# How a minibinder sits on muscle fatty acid-binding protein

The starting design is a 67-residue minibinder that lays two helices and the loop between them against a largely hydrophobic patch of its target, muscle fatty acid-binding protein.

Target: MALSGVFGKKYKLEKSDKFDEYMKALGVGLVTRKMGNAVSPVVELTKNDDEYTLSSSSTFKNVVLKFKPGVEFDQETPDGRKVKATITVDGNTLHEVQKDPSSGKETVIDRTFTDDEVKMVMSVDNITATRIYKIQA

Starting design: GEEEEELEEELQELYERLMPKELRPLIKKYPEFFENGGGSKLSPEAEREFLRVFDRVERIVEERRRQ

Predicted structure:
Amino acid sequence: MALSGVFGKKYKLEKSDKFDEYMKALGVGLVTRKMGNAVSPVVELTKNDDEYTLSSSSTFKNVVLKFKPGVEFDQETPDGRKVKATITVDGNTLHEVQKDPSSGKETVIDRTFTDDEVKMVMSVDNITATRIYKIQA
Amino acid sequence: GEEEEELEEELQELYERLMPKELRPLIKKYPEFFENGGGSKLSPEAEREFLRVFDRVERIVEERRRQ
């Protein structure tokens, strides 16, 4: 099943592994890391024509990314980094590469959607973090 | 064991309930920090206010763990 079956579904964060280590590797400050560890966002993916919208909503902040596959865009990440991001689509997986010109670091974020779950795998340096989101009604 | 897993789940639920509630006044007081996901720099005093909230909640959770 391709992504079309998951458009409009909402998934809430249930588990994280090594997310604090991932944020530390990116140079994220203590207060911001504590904030990031304190929330359980809800994510949603939609598509209109050839443009996708990937959103993450929580009590404290809402993040909305609009993109066309393979087209680089500017992004300020939830933790305040200004990066160049490109997202491609491979079946039910969104593959994101972020390039941070200030640090020279690249991060890779894979989001794999199914009816029941989004598995988010984030990599920087030699750190790999995982976040699991589960379907909301 | 299973009892430890249940305790850690309860503590995580407590943490997730308390932390957003305790932080809400600071979010209203420092809205620029939350613009663009926390990219704005906090003054030293604002940072201390946030850290005091984190310390308070973490102590509550740790006190619960010891019971």

On the binder's first helix, Tyr15 and Met19 meet target Ala38, while Pro20, Leu23 and Ile27 gather around target Phe60. The loop reaches target Val31 and Met35. On the second helix, Phe50, Leu51 and Phe54 together cover target Leu30, Val31, Lys34 and Met35, and binder Glu58 forms a salt bridge with that lysine.

All structures and binding changes here are a computational model's predictions, not experimental observations. Each step edits the parent, meaning the best binder so far.

## The second helix

Changing leucine 51 to proline weakens predicted binding. The leucine rests against target Leu30, whereas the proline variant cannot be placed reliably. Proline lacks the backbone NH that a helix needs, so it probably distorts the helix as well as removing a hydrophobic contact. Leucine stays.

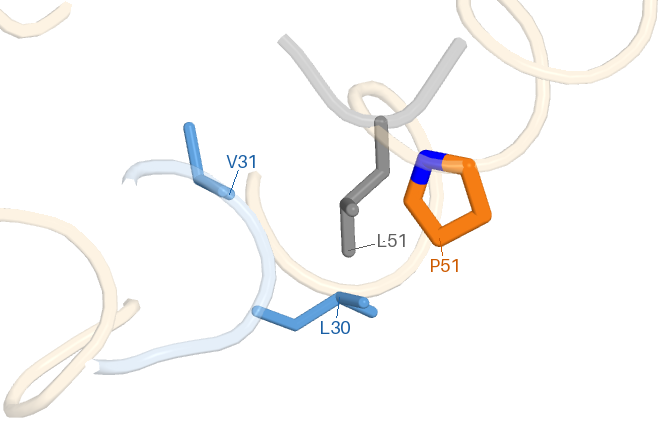
Leucine 51 to proline, with the old side chain in gray, the new one in orange, and target Leu30 and Val31 in blue. Dashes in these pictures mark polar contacts in a single prediction; a bond that most other predictions lack is treated as absent in the text.

Phenylalanine 50 to methionine, together with glutamate 58 to glutamine, leaves predicted affinity about the same. Methionine still covers target Val31, but glutamine gives up the salt bridge to target Lys34. That exposed charge pair seems dispensable, although the two edits could offset each other. Neither is kept.

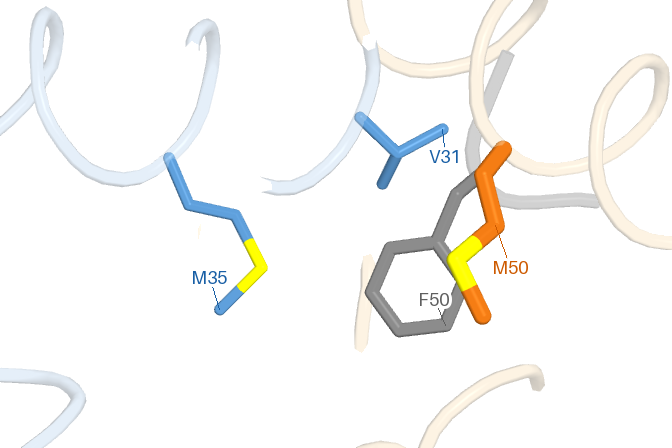
Phenylalanine 50 to methionine, beside target Val31 and Met35.

## The rim of the interface

Lysine 21 to glutamate is predicted to be harmless. Neither side chain holds a contact with the target, which may be why this parent tolerates the charge reversal. With no gain, lysine stays.

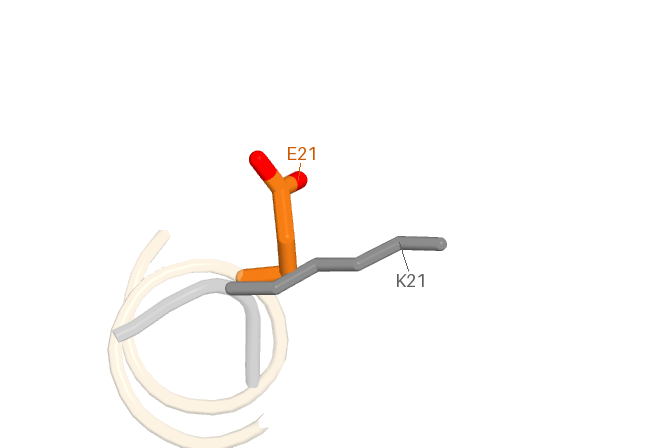
Lysine 21 to glutamate, with no target residue near enough to draw.

With asparagine 36 to histidine, computed binding holds level. Both residues only graze target Glu76 and Gly80, so the ring apparently adds little at this loop position. The parent is unchanged.

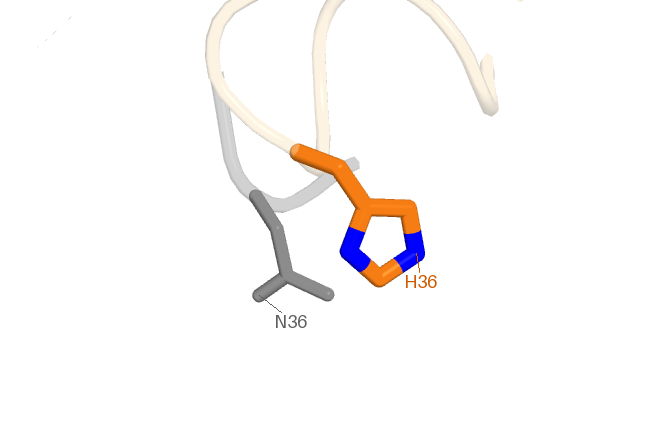
Asparagine 36 to histidine, with the old binder overlaid on the new pose and no target residue in drawing range.

The next step, glycine 39 to glutamine, makes no real difference to predicted affinity. Glycine has no lasting partner, while glutamine lies against target Asp79 and Gly80 and hydrogen bonds to the aspartate's backbone. Binder Phe54 meanwhile loses target Val31, possibly cancelling the gain, and the edit is set aside.

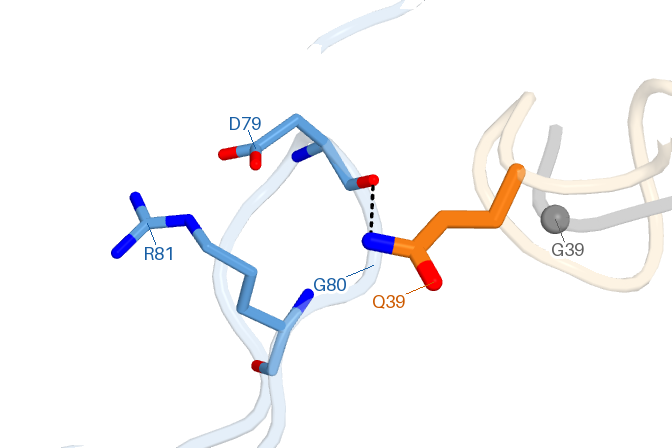
Glycine 39 to glutamine near target Asp79, Gly80 and Arg81, with the old binder overlaid on the new pose.

Turning glutamate 16 to leucine leaves the design about as likely to bind, by the model. A glancing contact with target Ser40 gives way to a hydrophobic one with target Ala38, and the first helix gains polar contacts with target Lys15 and Ser16. Again binder Phe54 loses target Val31, so this may be another even trade. Glutamate stays.

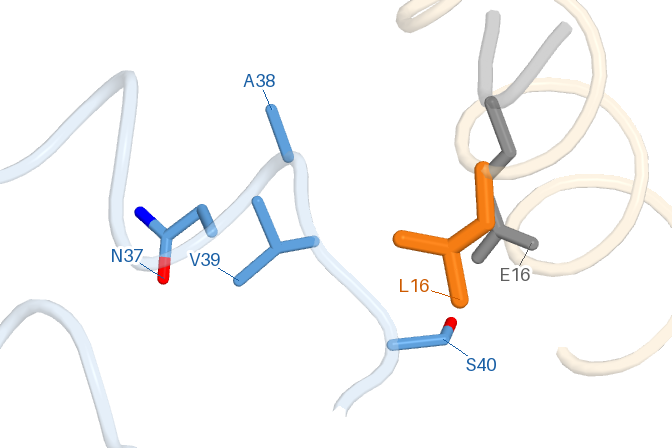
Glutamate 16 to leucine, beside target Asn37, Ala38, Val39 and Ser40.

## Around target Val31 and Phe60

On changing glutamate 47 to tryptophan, predicted affinity decreases. The glutamate only skims target Val31, and with tryptophan the model finds no dependable arrangement of the complex. The large ring may not fit at this edge, and it is dropped.

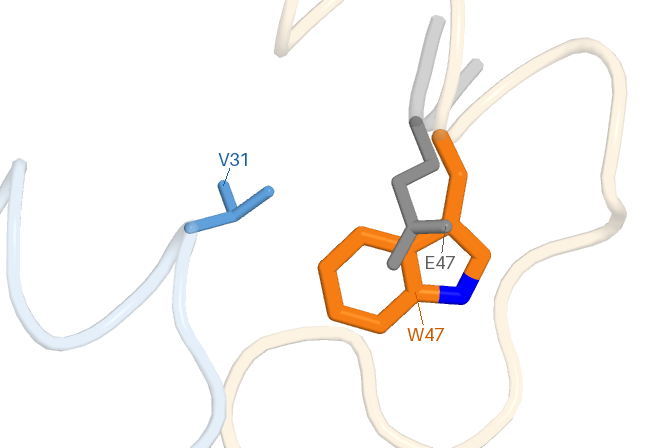
Glutamate 47 to tryptophan, next to target Val31.

With proline 20 to alanine, predicted affinity increases sharply. Proline sits against target Phe60, while alanine only brushes that ring and target Thr59. Nearby, binder Glu16 picks up target Val39. Since direct contact at position 20 shrinks, the likely benefit is in the backbone: alanine favors a helix and may let this one seat better. This design becomes the parent.

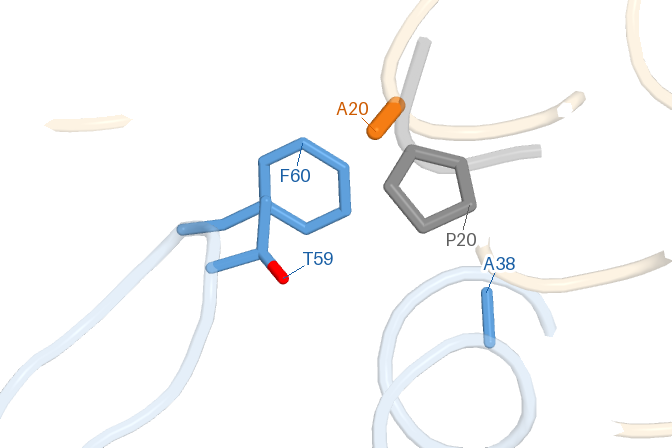
Proline 20 to alanine, with target Ala38, Thr59 and Phe60.

Phenylalanine 54 to glutamine makes predicted binding much weaker. The ring spans target Val31, Lys34 and Met35, and without it the binder's placement becomes uncertain. A polar amide is presumably a poor cover for this greasy surface, which includes the lysine's hydrocarbon stem. Phenylalanine stays.

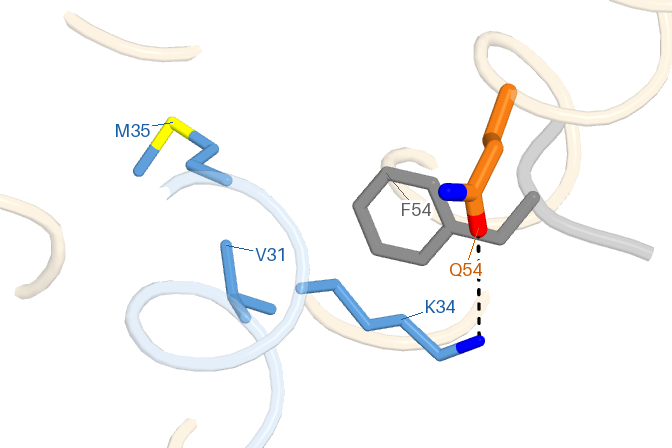
Phenylalanine 54 to glutamine, facing target Val31, Lys34 and Met35.

## The loop and its flanking helices

Glutamate 9 to arginine comes paired with glycine 38 to leucine, and computed binding goes up. Binder Glu9 sits near the like charge of target Glu14; arginine removes that pairing without finding a stable partner. Binder Leu38 keeps glycine's backbone hydrogen bond to target Thr32, leans on that threonine, and adds a backbone hydrogen bond with target Pro78. Less repulsion, a better anchored loop, or both could be responsible. Both edits carry forward.

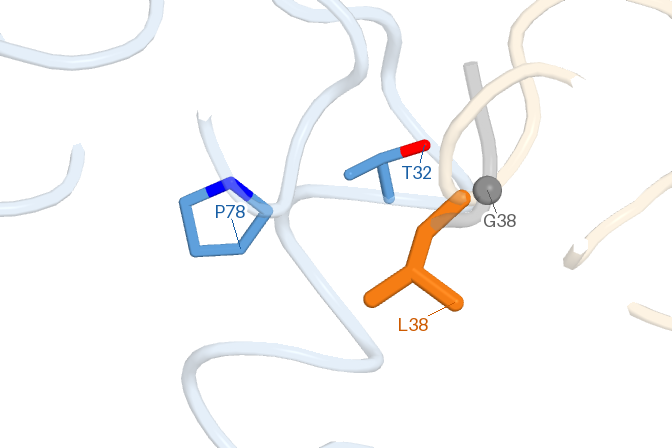
Glycine 38 to leucine, beside target Thr32 and Pro78.

Combining tyrosine 15 to tryptophan with methionine 19 to tyrosine is predicted to be very harmful. Both new rings reach target Met35, and the new tyrosine leaves target Ala38 and touches Thr59. The binder shifts: its Gln12 loses a hydrogen bond to target Asn37, and its Glu16 leaves target Ala38 and Val39. The added bulk plausibly levers the first helix out of place, and the pair is discarded.

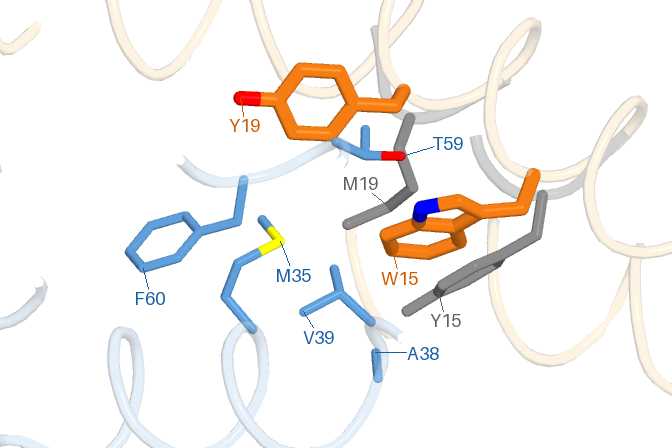
Tyrosine 15 to tryptophan and methionine 19 to tyrosine near target Met35, Ala38 and Thr59, with the old binder overlaid on the new pose.

After glutamine 12 to arginine, computed binding goes down. Glutamine hydrogen bonds to the backbone of target Asn37, whereas arginine makes only faint contact there, and binder Glu16 loses target Ala38. The shorter amide seems better matched to the gap, and it stays.

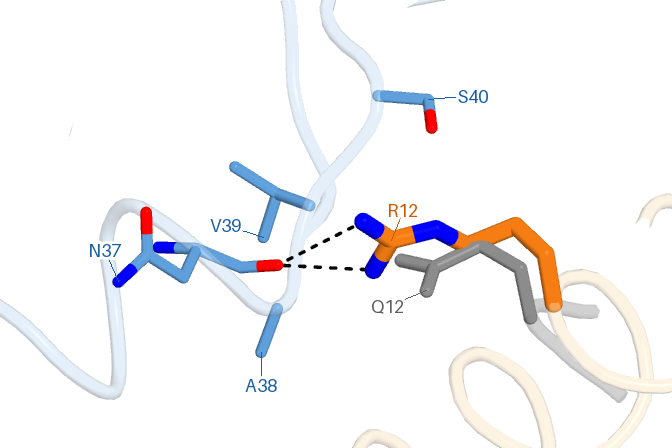
Glutamine 12 to arginine, with target Asn37, Ala38, Val39 and Ser40.

Phenylalanine 54 to methionine plus glutamate 58 to arginine makes the design far less likely to bind, by the model. Methionine keeps target Lys34 and Met35 but misses Val31. Arginine ends the salt bridge and may be repelled by target Lys34. Binder Glu16 and Met19 also come off target Ala38. Earlier steps suggest that the ring matters more than the salt bridge, but this one cannot separate them. Neither edit is kept.

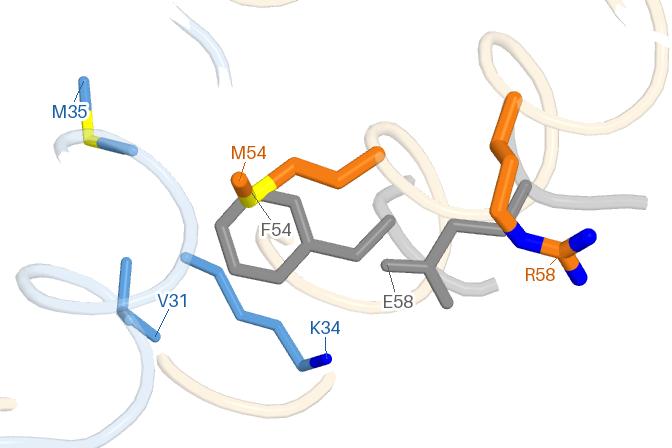
Phenylalanine 54 to methionine and glutamate 58 to arginine, opposite target Val31, Lys34 and Met35.

## The first helix and the loop

Shortening glutamate 13 to aspartate is predicted to be helpful. Neither residue holds on to the target, so local contacts do not explain the result. Farther away, binder Gly37 gains a backbone hydrogen bond to target Thr32, and binder Leu38 moves its side chain from that threonine to target Phe60 and Lys61. The benefit may be indirect. This becomes the parent.

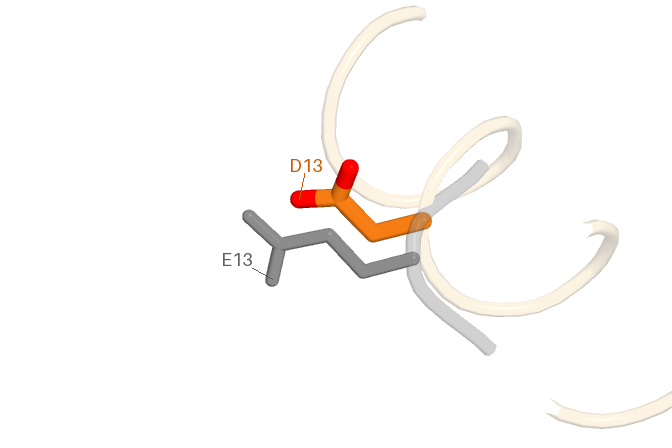
Glutamate 13 to aspartate, with no target residue close enough to show.

With leucine 38 to isoleucine and phenylalanine 50 to leucine, predicted affinity decreases steeply. Isoleucine lies against target Thr32 and Met35 instead of Phe60 and Lys61, and binder Gly37 loses its hydrogen bond. Binder Leu50 still touches target Val31. Branching near the backbone may reshape the loop, or leucine may cover the valine less well than phenylalanine or methionine does. Both edits are dropped.

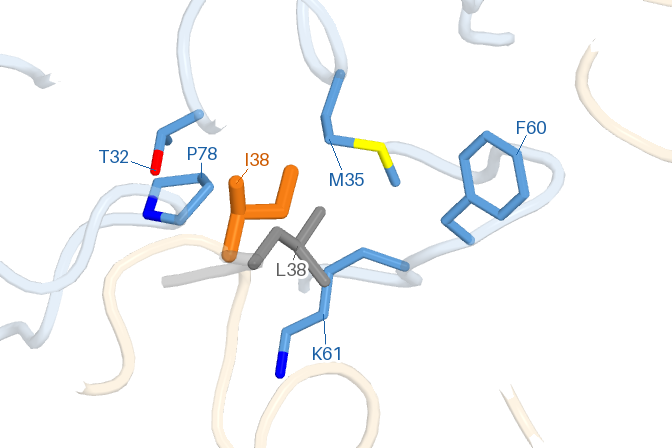
Leucine 38 to isoleucine, among target Thr32, Met35, Phe60, Lys61 and Pro78.

On this parent, glutamine 12 to arginine gives much weaker predicted binding. Arginine now hydrogen bonds to target Ser40, but the bond to target Asn37 is gone, and binder Glu16 again leaves target Ala38. The new hydrogen bond apparently cannot make up for those losses, so glutamine stays.

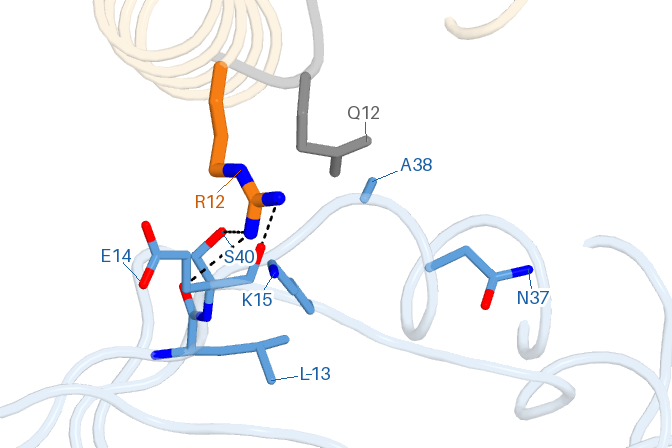
Glutamine 12 to arginine, near target Glu14, Asn37, Ala38 and Ser40.

Lysine 21 to glutamate, applied to the current parent, sends computed binding down. Neither residue engages the target directly, so the cause is unclear. Elsewhere, binder Gln12 and Gly37 lose their hydrogen bonds while several hydrophobic contacts return. An edit tolerated in one background can evidently cost something in another, and lysine stays.

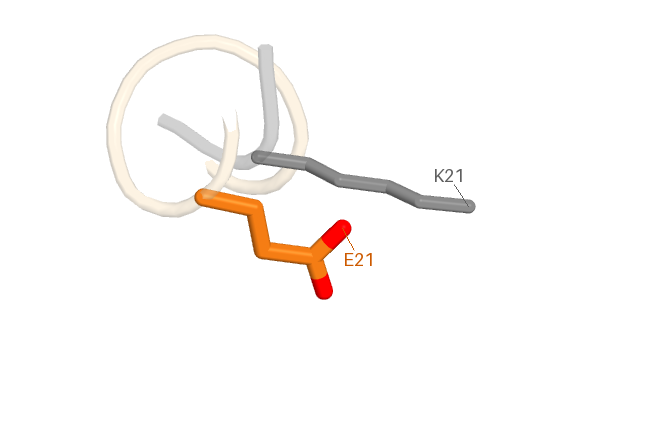
Lysine 21 to glutamate, with no target residue within drawing distance.

## The whole interface

The best design carries proline 20 to alanine, glutamate 9 to arginine, glycine 38 to leucine and glutamate 13 to aspartate. Its predicted binding is much stronger than the starting design's, and its interface is modelled with confidence.

Final design: GEEEEELERELQDLYERLMAKELRPLIKKYPEFFENGLGSKLSPEAEREFLRVFDRVERIVEERRRQ

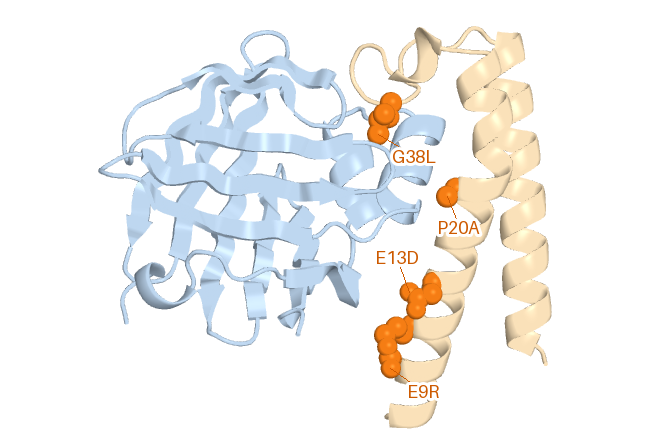
The final complex, with the target in pale blue, the binder in pale orange and the side chains that differ from the start as orange spheres.

The predictions favor a hydrophobic cover over target Leu30, Val31, Lys34 and Met35. On the binder, that means an aromatic Phe54, an aliphatic Leu51 and a large nonpolar residue at position 50. Binder Glu58 complements target Lys34, though its salt bridge looks less essential.

On the first helix, they favor a helix-forming Ala20, the Gln12 amide bonded to target Asn37, and Tyr15 and Met19 against target Ala38. In the loop, they favor Gly37 and Leu38 offering backbone hydrogen bonds to target Thr32, with the leucine reaching target Phe60. Binder Asp13 and Lys21 are preferred without an evident partner, and Arg9 is supported only together with Leu38.

By the model, the things to avoid in the binder are proline within the contact helices, a polar residue at 54, arginine at 12, tryptophan at 47, and enlarging 15 and 19 together. The same goes for pairing Met54 with Arg58, or Ile38 with Leu50.